# A helical minibinder on a lipocalin-like β-sheet

The binder covered a stretch of β-sheet on a lipocalin-like domain-containing protein from Pedobacter, a surface where exposed isoleucines and leucines lie among lysines. The 66-residue minibinder met it with three helices and a loop.

Target sequence: MKKTLLIIFVAIGIHAQAQNKSLDQKLIGKWKAISKIEIEKTNGEVSETEKELYKAGEKSYEFTKKNTVIISQGYGKHKEELPAFSQANKLFLGKDNKNKTPYIVSFGQGKVKLLKTETKTKKGKNIVETEEVILIQ

Starting binder: GDDWWDESLSAMKFSPEELAELRDHIAENEREIDAEGDPERRAENQRYLDELMEYYRALVAAAEAQ

All structures and binding effects described here were computed, and none was tested by experiment. Each variant was made from the parent sequence, meaning the best design up to that point. Substituted residues belong to the binder, and the partners they touch belong to the target.

## The first helix and the central strands

The first variant was Trp4→Phe + Ala11→Glu. Trp4 lay against Phe107, Gly108 and Lys111 through Lys113 and hydrogen-bonded to the Ser106 backbone, while Ala11 had no lasting partner. Computed binding went up, and this became the parent sequence. Phe4 gave up the Ser106 bond but kept the packing and reached Ile134, whereas Glu11 only grazed Ile39. The smaller ring may have fitted better, though its effect was not isolated.

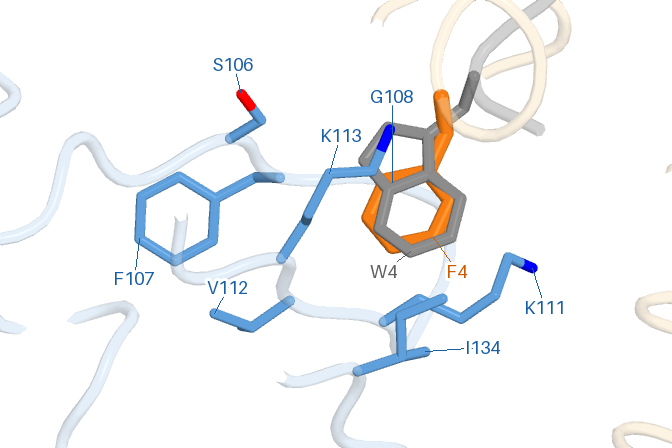
Trp4→Phe, with the old side chain gray, the new one orange, and target residues including Phe107, Lys113 and Ile134 blue. These views use one predicted model apiece and draw its polar contacts as dashes; the text counts only contacts that most of the models share.

In Glu7→Ser + Glu18→Lys + Tyr48→Phe, Glu7 had been marginal, Glu18 had paired with Lys51, and Tyr48 had packed around Ile34 while bonding to the Ala33 and Tyr54 backbones. This variant was expected to be a weaker binder. Ser7 bonded to Glu132 and Phe48 stayed packed, but the salt bridge and backbone bonds vanished. Placing a positive charge near Lys51 may have contributed.

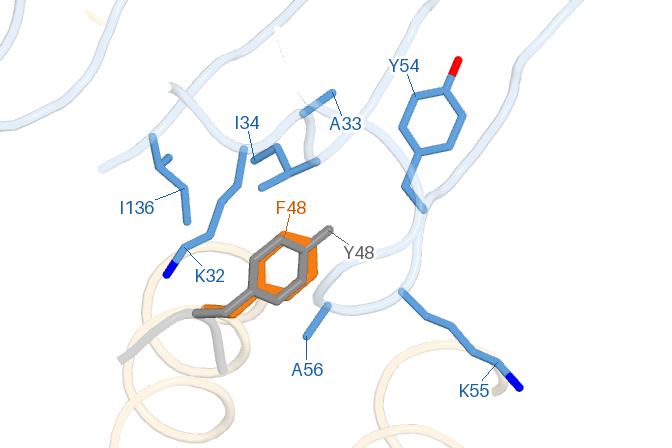
Tyr48→Phe among target Ala33, Ile34, Tyr54 and Ala56.

Glu54→Trp + Tyr55→Thr replaced a glutamate paired with Lys111 and a tyrosine that rested on Ile34 and Ile134 and bonded to Ser35. Computed binding went down sharply. The binder could no longer be placed reliably, perhaps because threonine was too short to do the ring's work.

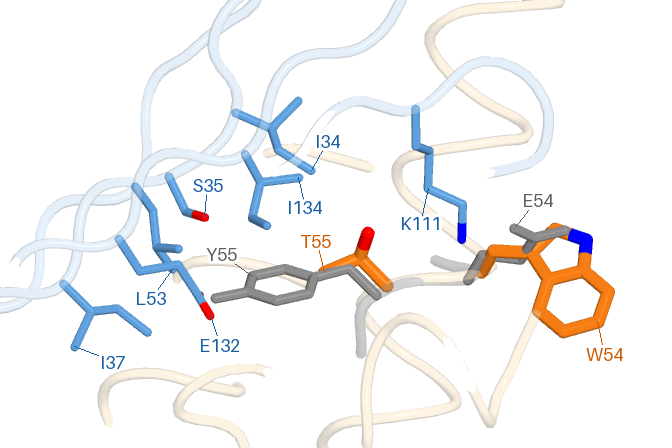
Glu54→Trp + Tyr55→Thr near target Ile34, Ser35 and Lys111.

Next came His25→Asp + Glu51→Ile. His25 had lain along Leu53 through Lys55, bonding to the Tyr54 backbone, and Glu51 had paired with Lys111 and touched Ile136. The pair was predicted to boost binding and was carried forward. Asp25 formed a salt bridge with Lys55, while Ile51 packed against Gly110, Lys111 and Ile136. Both plausibly suited their surroundings, since lysine offers a charged tip to an acid and a hydrocarbon stem to an isoleucine.

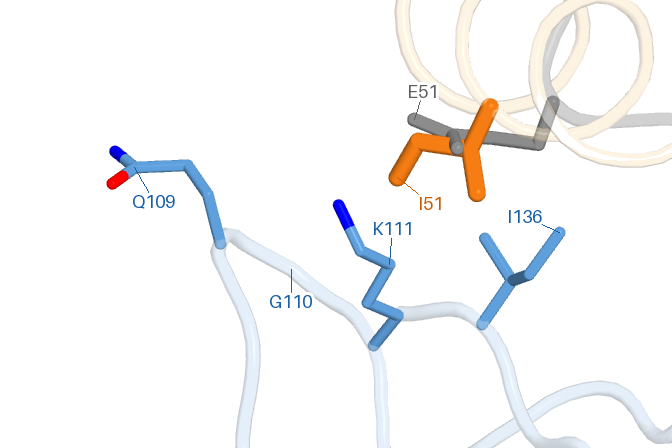
Glu51→Ile beside target Gly110, Lys111 and Ile136.

## Aromatic contacts across the sheet

Phe4→Tyr + Tyr55→Phe added a hydroxyl to the ring lying between Phe107 and Ile134 and removed the one bonded to Ser35. The variant was expected to be a much weaker binder. Tyr4 found backbone bonds at Val112 and Lys113 but left Ile134, and Phe55 kept its packing without the hydrogen bond. Binder Asp25 also lost its salt bridge. Either substitution could have been responsible.

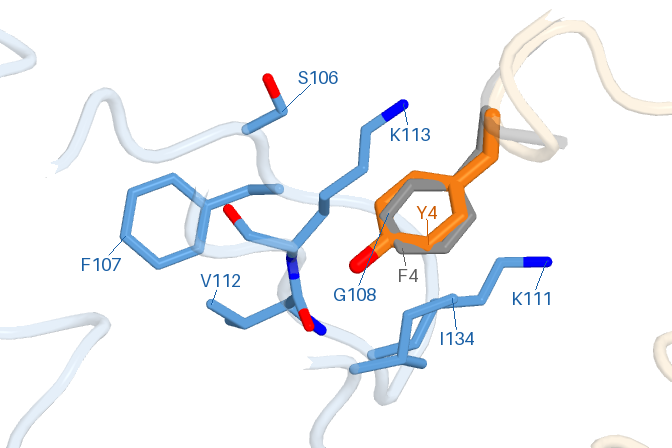
Phe4→Tyr with target Val112, Lys113 and Ile134.

Phe4→Tyr + Trp5→Asp + Glu7→Gln altered the same ring, along with a tryptophan resting on Lys111 and Ile134 and a glutamate paired with Lys113. Together they were predicted to diminish binding greatly. No dependable binding mode emerged, so I could only suspect that the helix had lost too much nonpolar surface.

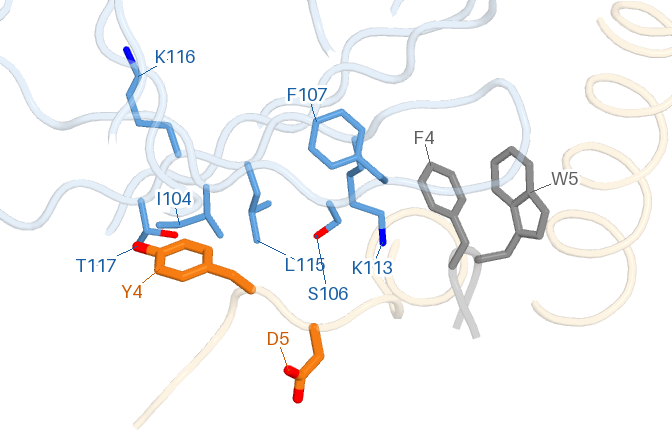
Phe4→Tyr + Trp5→Asp, laid onto the parent's pose, near target Phe107, Lys113 and Leu115.

## Around target Leu53 and the adjoining loop

Before Glu11→Lys + Leu22→Tyr, Glu11 had come to pair with Lys41, and Leu22 just brushed Leu53. Computed binding went down. Tyr22 settled onto Leu53, but Lys11 found no partner and binder Glu28 lost its bridge to Lys55. In this pose, the lost charge pairs may have outweighed the added packing.

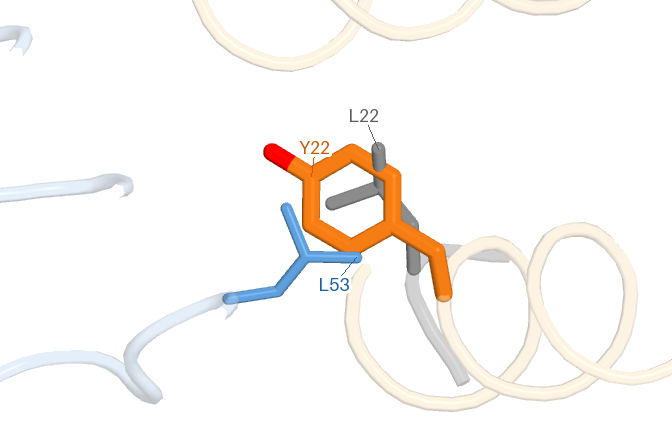
Leu22→Tyr beside target Leu53.

Leu22→Phe + Ile26→Leu + Tyr48→Ile revisited that light Leu53 contact. Ile26 had no steady partner, and Tyr48 now lay against Lys32, Ile34, Ala56 and Ile136. The variant was expected to be a stronger binder and became the parent sequence. The binder shifted, with Phe22 covering Lys51 and Leu53, Leu26 skimming Leu53, and Ile48 sitting on Ile34 and Ala56. Binder Glu7, Ser8 and Met12 gained contacts with Leu115, Lys113 and Thr130, respectively, so the benefit may have come from reseating the whole interface.

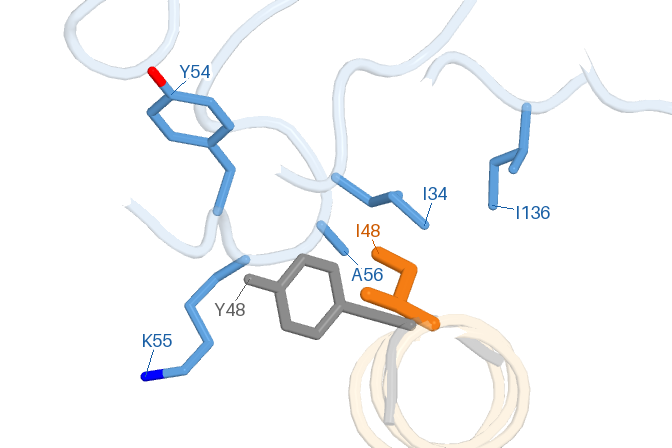
Tyr48→Ile near target Ile34 and Ala56, with the old binder laid onto the new pose.

For Lys13→Arg + Glu44→Pro + Arg47→Gln, the old lysine had grazed Ile39, the glutamate had paired with Lys32, and the arginine had bonded to the Gln137 backbone while sitting near Lys32. Computed binding held about level, and the parent sequence stayed. Pro44 lost the salt bridge, Gln47 kept the backbone bond without the like charge, and Arg13 approached positive Lys41. Gains and losses may have cancelled.

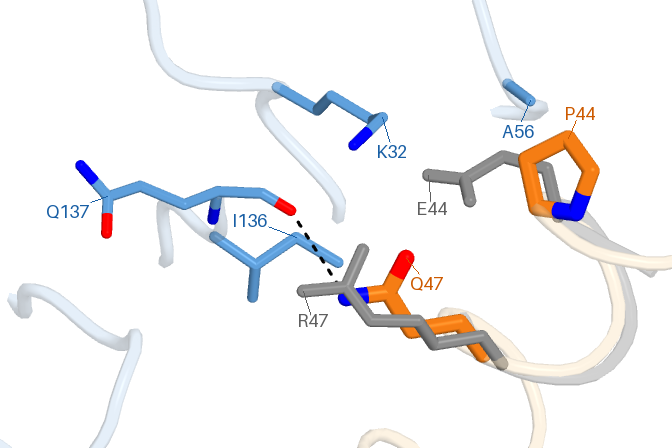
Glu44→Pro + Arg47→Gln with target Lys32, Ala56, Ile136 and Gln137.

Asp25→Glu + Glu32→Lys changed the acids now paired with Lys51 and Lys55, respectively. Predicted binding was essentially unchanged, and neither was kept. Glu25 retained its bridge and reached Leu53, possibly offsetting the new lysine's unfavorable position beside target Lys55.

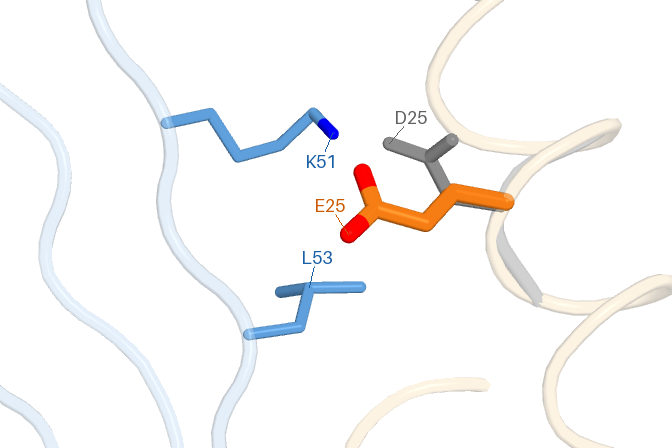
Asp25→Glu beside target Lys51 and Leu53.

## The face of the third helix

Glu18→Met + Ile48→Val + Tyr55→Pro involved a glutamate bonded to Thr49, the isoleucine on Ile34 and Ala56, and a tyrosine that now lay on Ile37 and bonded to Glu132. Computed binding went far down. Met18 packed against Ile39 and Thr49 and Val48 kept its partners, but Pro55 made no lasting contact. Proline was the likeliest cause, since it removed the ring and tends to disrupt helices.

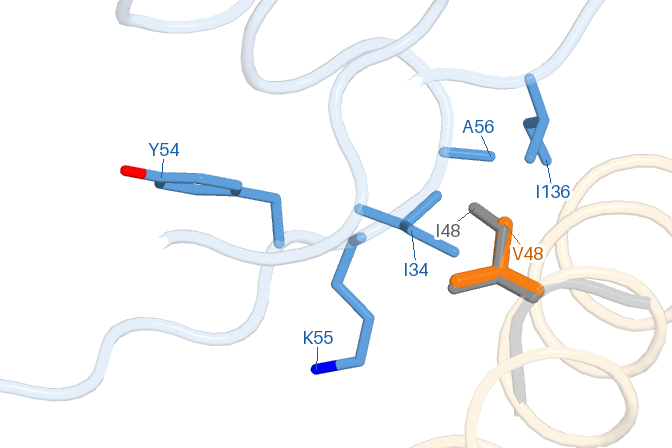
Ile48→Val near target Ile34 and Ala56.

Asn45→Phe + Arg47→Asn exchanged side chains bonded to the backbones of Ala56 and Gln137. The variant was expected to bind about as well as its parent and was set aside. Phe45 lay against Lys55 and Ala56, while Asn47 scarcely reached the target. New packing may have compensated for lost polar contacts.

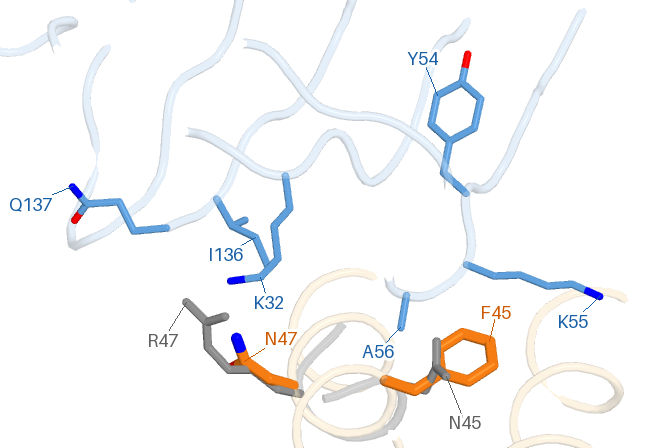
Asn45→Phe + Arg47→Asn with target Lys55, Ala56 and Gln137.

## The target's Phe107 and Leu53 patches

Phe4→Tyr + Glu11→Asp changed the ring spanning Phe107 to Ile134 and a glutamate only loosely touching the sheet around Leu115. This was predicted to diminish binding. Tyr4 packed only against Ser106 through Gly108, and binder Ser8 lost its bond to Glu132. Because position 11 remained peripheral, the added hydroxyl seemed the more probable cause.

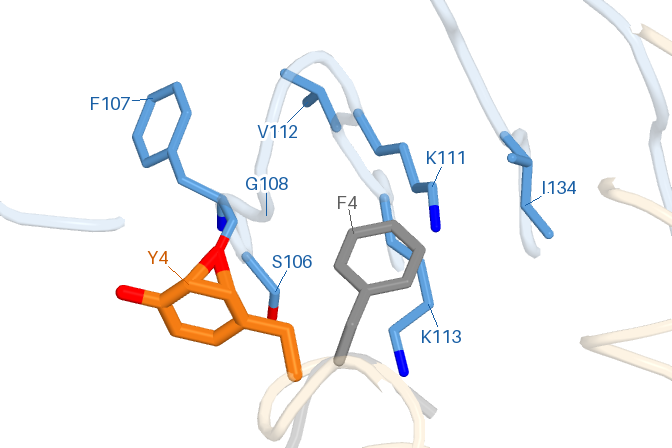
Phe4→Tyr among target Ser106, Phe107, Gly108 and Ile134.

In Trp5→Arg + Phe22→Tyr + Tyr55→Trp, Trp5 had touched Ile134, Phe22 had covered Lys51 and Leu53, and Tyr55 had met Ile37 and Glu132. A weaker binder was expected. The pose moved: Arg5 lost contact, Tyr22 bonded to the Tyr54 backbone, and Trp55 lay on Ile34, Ser35 and Leu53. Binder Phe4 lost part of its seat, which may explain the decline.

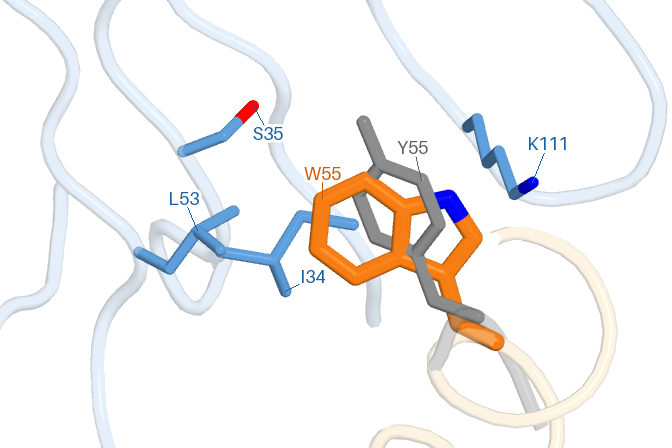
Tyr55→Trp near target Ile34, Ser35 and Leu53, with the old binder laid onto the new pose.

Phe4→Val + Glu11→His + Phe22→Asn replaced the rings on both patches and the loosely held glutamate. Computed binding went down steeply. In a shifted pose, Val4 reached only Ser106 and Lys113, Asn22 kept only Leu53, and His11 grazed Ile37 and Ile39. The smaller side chains probably buried too little surface.

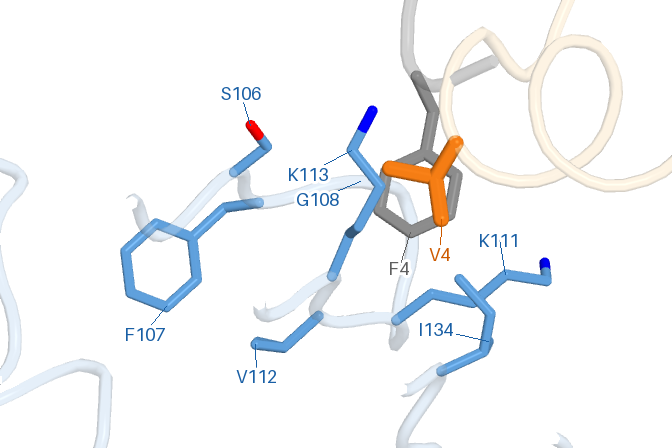
Phe4→Val with target Ser106, Phe107 and Lys113.

## From the target's loop back along the strands

Glu32→Leu + Asn45→Asp changed a glutamate paired with Lys55 and an asparagine bonded to the Ala56 backbone. The pair was predicted to diminish binding severely. Neither new residue held the target, and the binder shifted. Each position had tolerated another substitution, so releasing both holds on this loop together may have been the problem. Charged aspartate also lacks asparagine's hydrogen-bond donor.

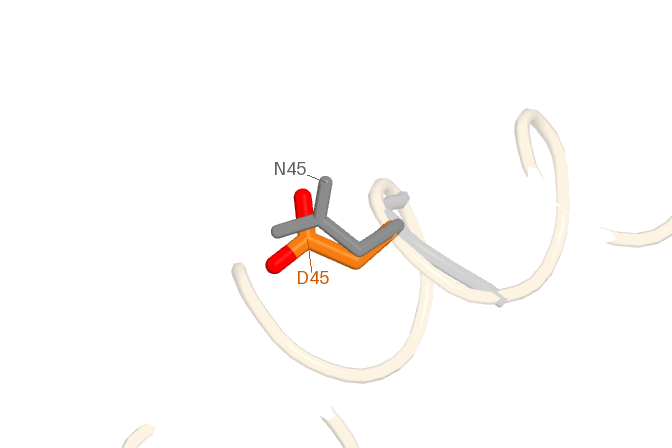
Asn45→Asp, with the old binder laid onto the new pose and no target residue near enough to draw.

Phe22→Leu + Leu52→Tyr altered two residues sharing Leu53, the first also touching Lys51 and the second Ile34. Computed binding went down. Leu22 kept only Lys51, Tyr52 traded Ile34 for Ser35, and binder Tyr55 came off Ile37, suggesting poorer coverage of the nonpolar center.

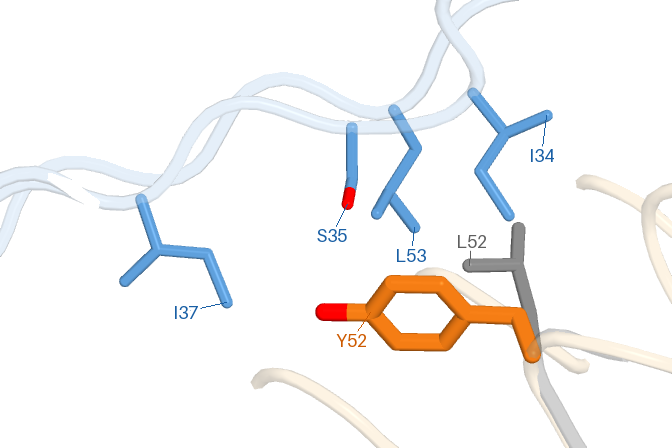
Leu52→Tyr among target Ile34, Ser35, Ile37 and Leu53.

Glu11→Arg + Glu18→Phe replaced the peripheral glutamate and the one bonded to Thr49. Predicted binding hardly moved, and the parent sequence was retained. Arg11 had no steady partner, while Phe18 lay against Ile37, Thr49 and Lys51, perhaps repaying the lost hydrogen bond.

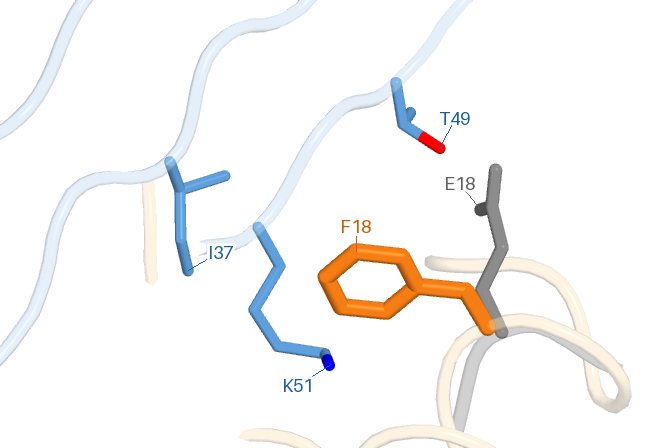
Glu18→Phe beside target Ile37, Thr49 and Lys51.

## The interface as a whole

The best design carried Trp4→Phe + Ala11→Glu + Leu22→Phe + His25→Asp + Ile26→Leu + Tyr48→Ile + Glu51→Ile. Its interface was modeled with confidence, and it was expected to be a far stronger binder than the starting design.

Final binder: GDDFWDESLSEMKFSPEELAEFRDDLAENEREIDAEGDPERRAENQRILDILMEYYRALVAAAEAQ

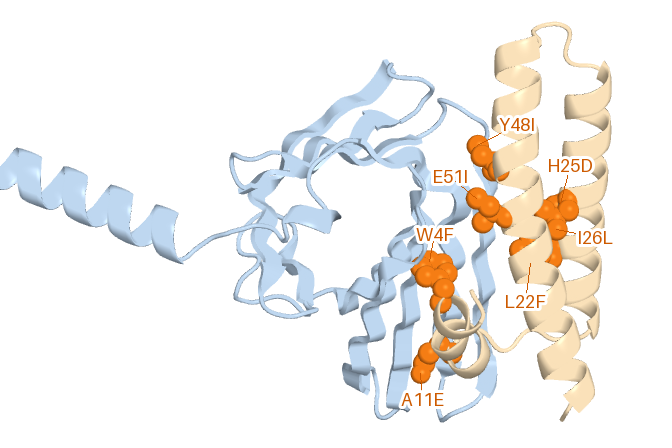
The final complex, with the target pale blue, the binder pale orange, and side chains that differ from the start as orange spheres.

The predictions favored a binder with a nonpolar center: Phe4 between target Phe107 and Ile134, Trp5 on Ile134, Phe22 over Lys51 and Leu53, and aliphatic residues at 48, 51 and 52 around Ile34. Binder Tyr55 supplied both a ring for Ile37 and a hydroxyl for Glu132. At the rim, the favored design set acids at 25 and 32 against target lysines and Asn45 against the loop backbone, while positions 13, 44 and 47 appeared more forgiving.

Substitutions always came in groups, so these individual roles remained inferences. With that caution, the predictions argued against shrinking Phe4 or adding a hydroxyl to it, putting a charge at position 5, replacing Phe22 or Tyr55, and giving up the loop contacts at 32 and 45 together.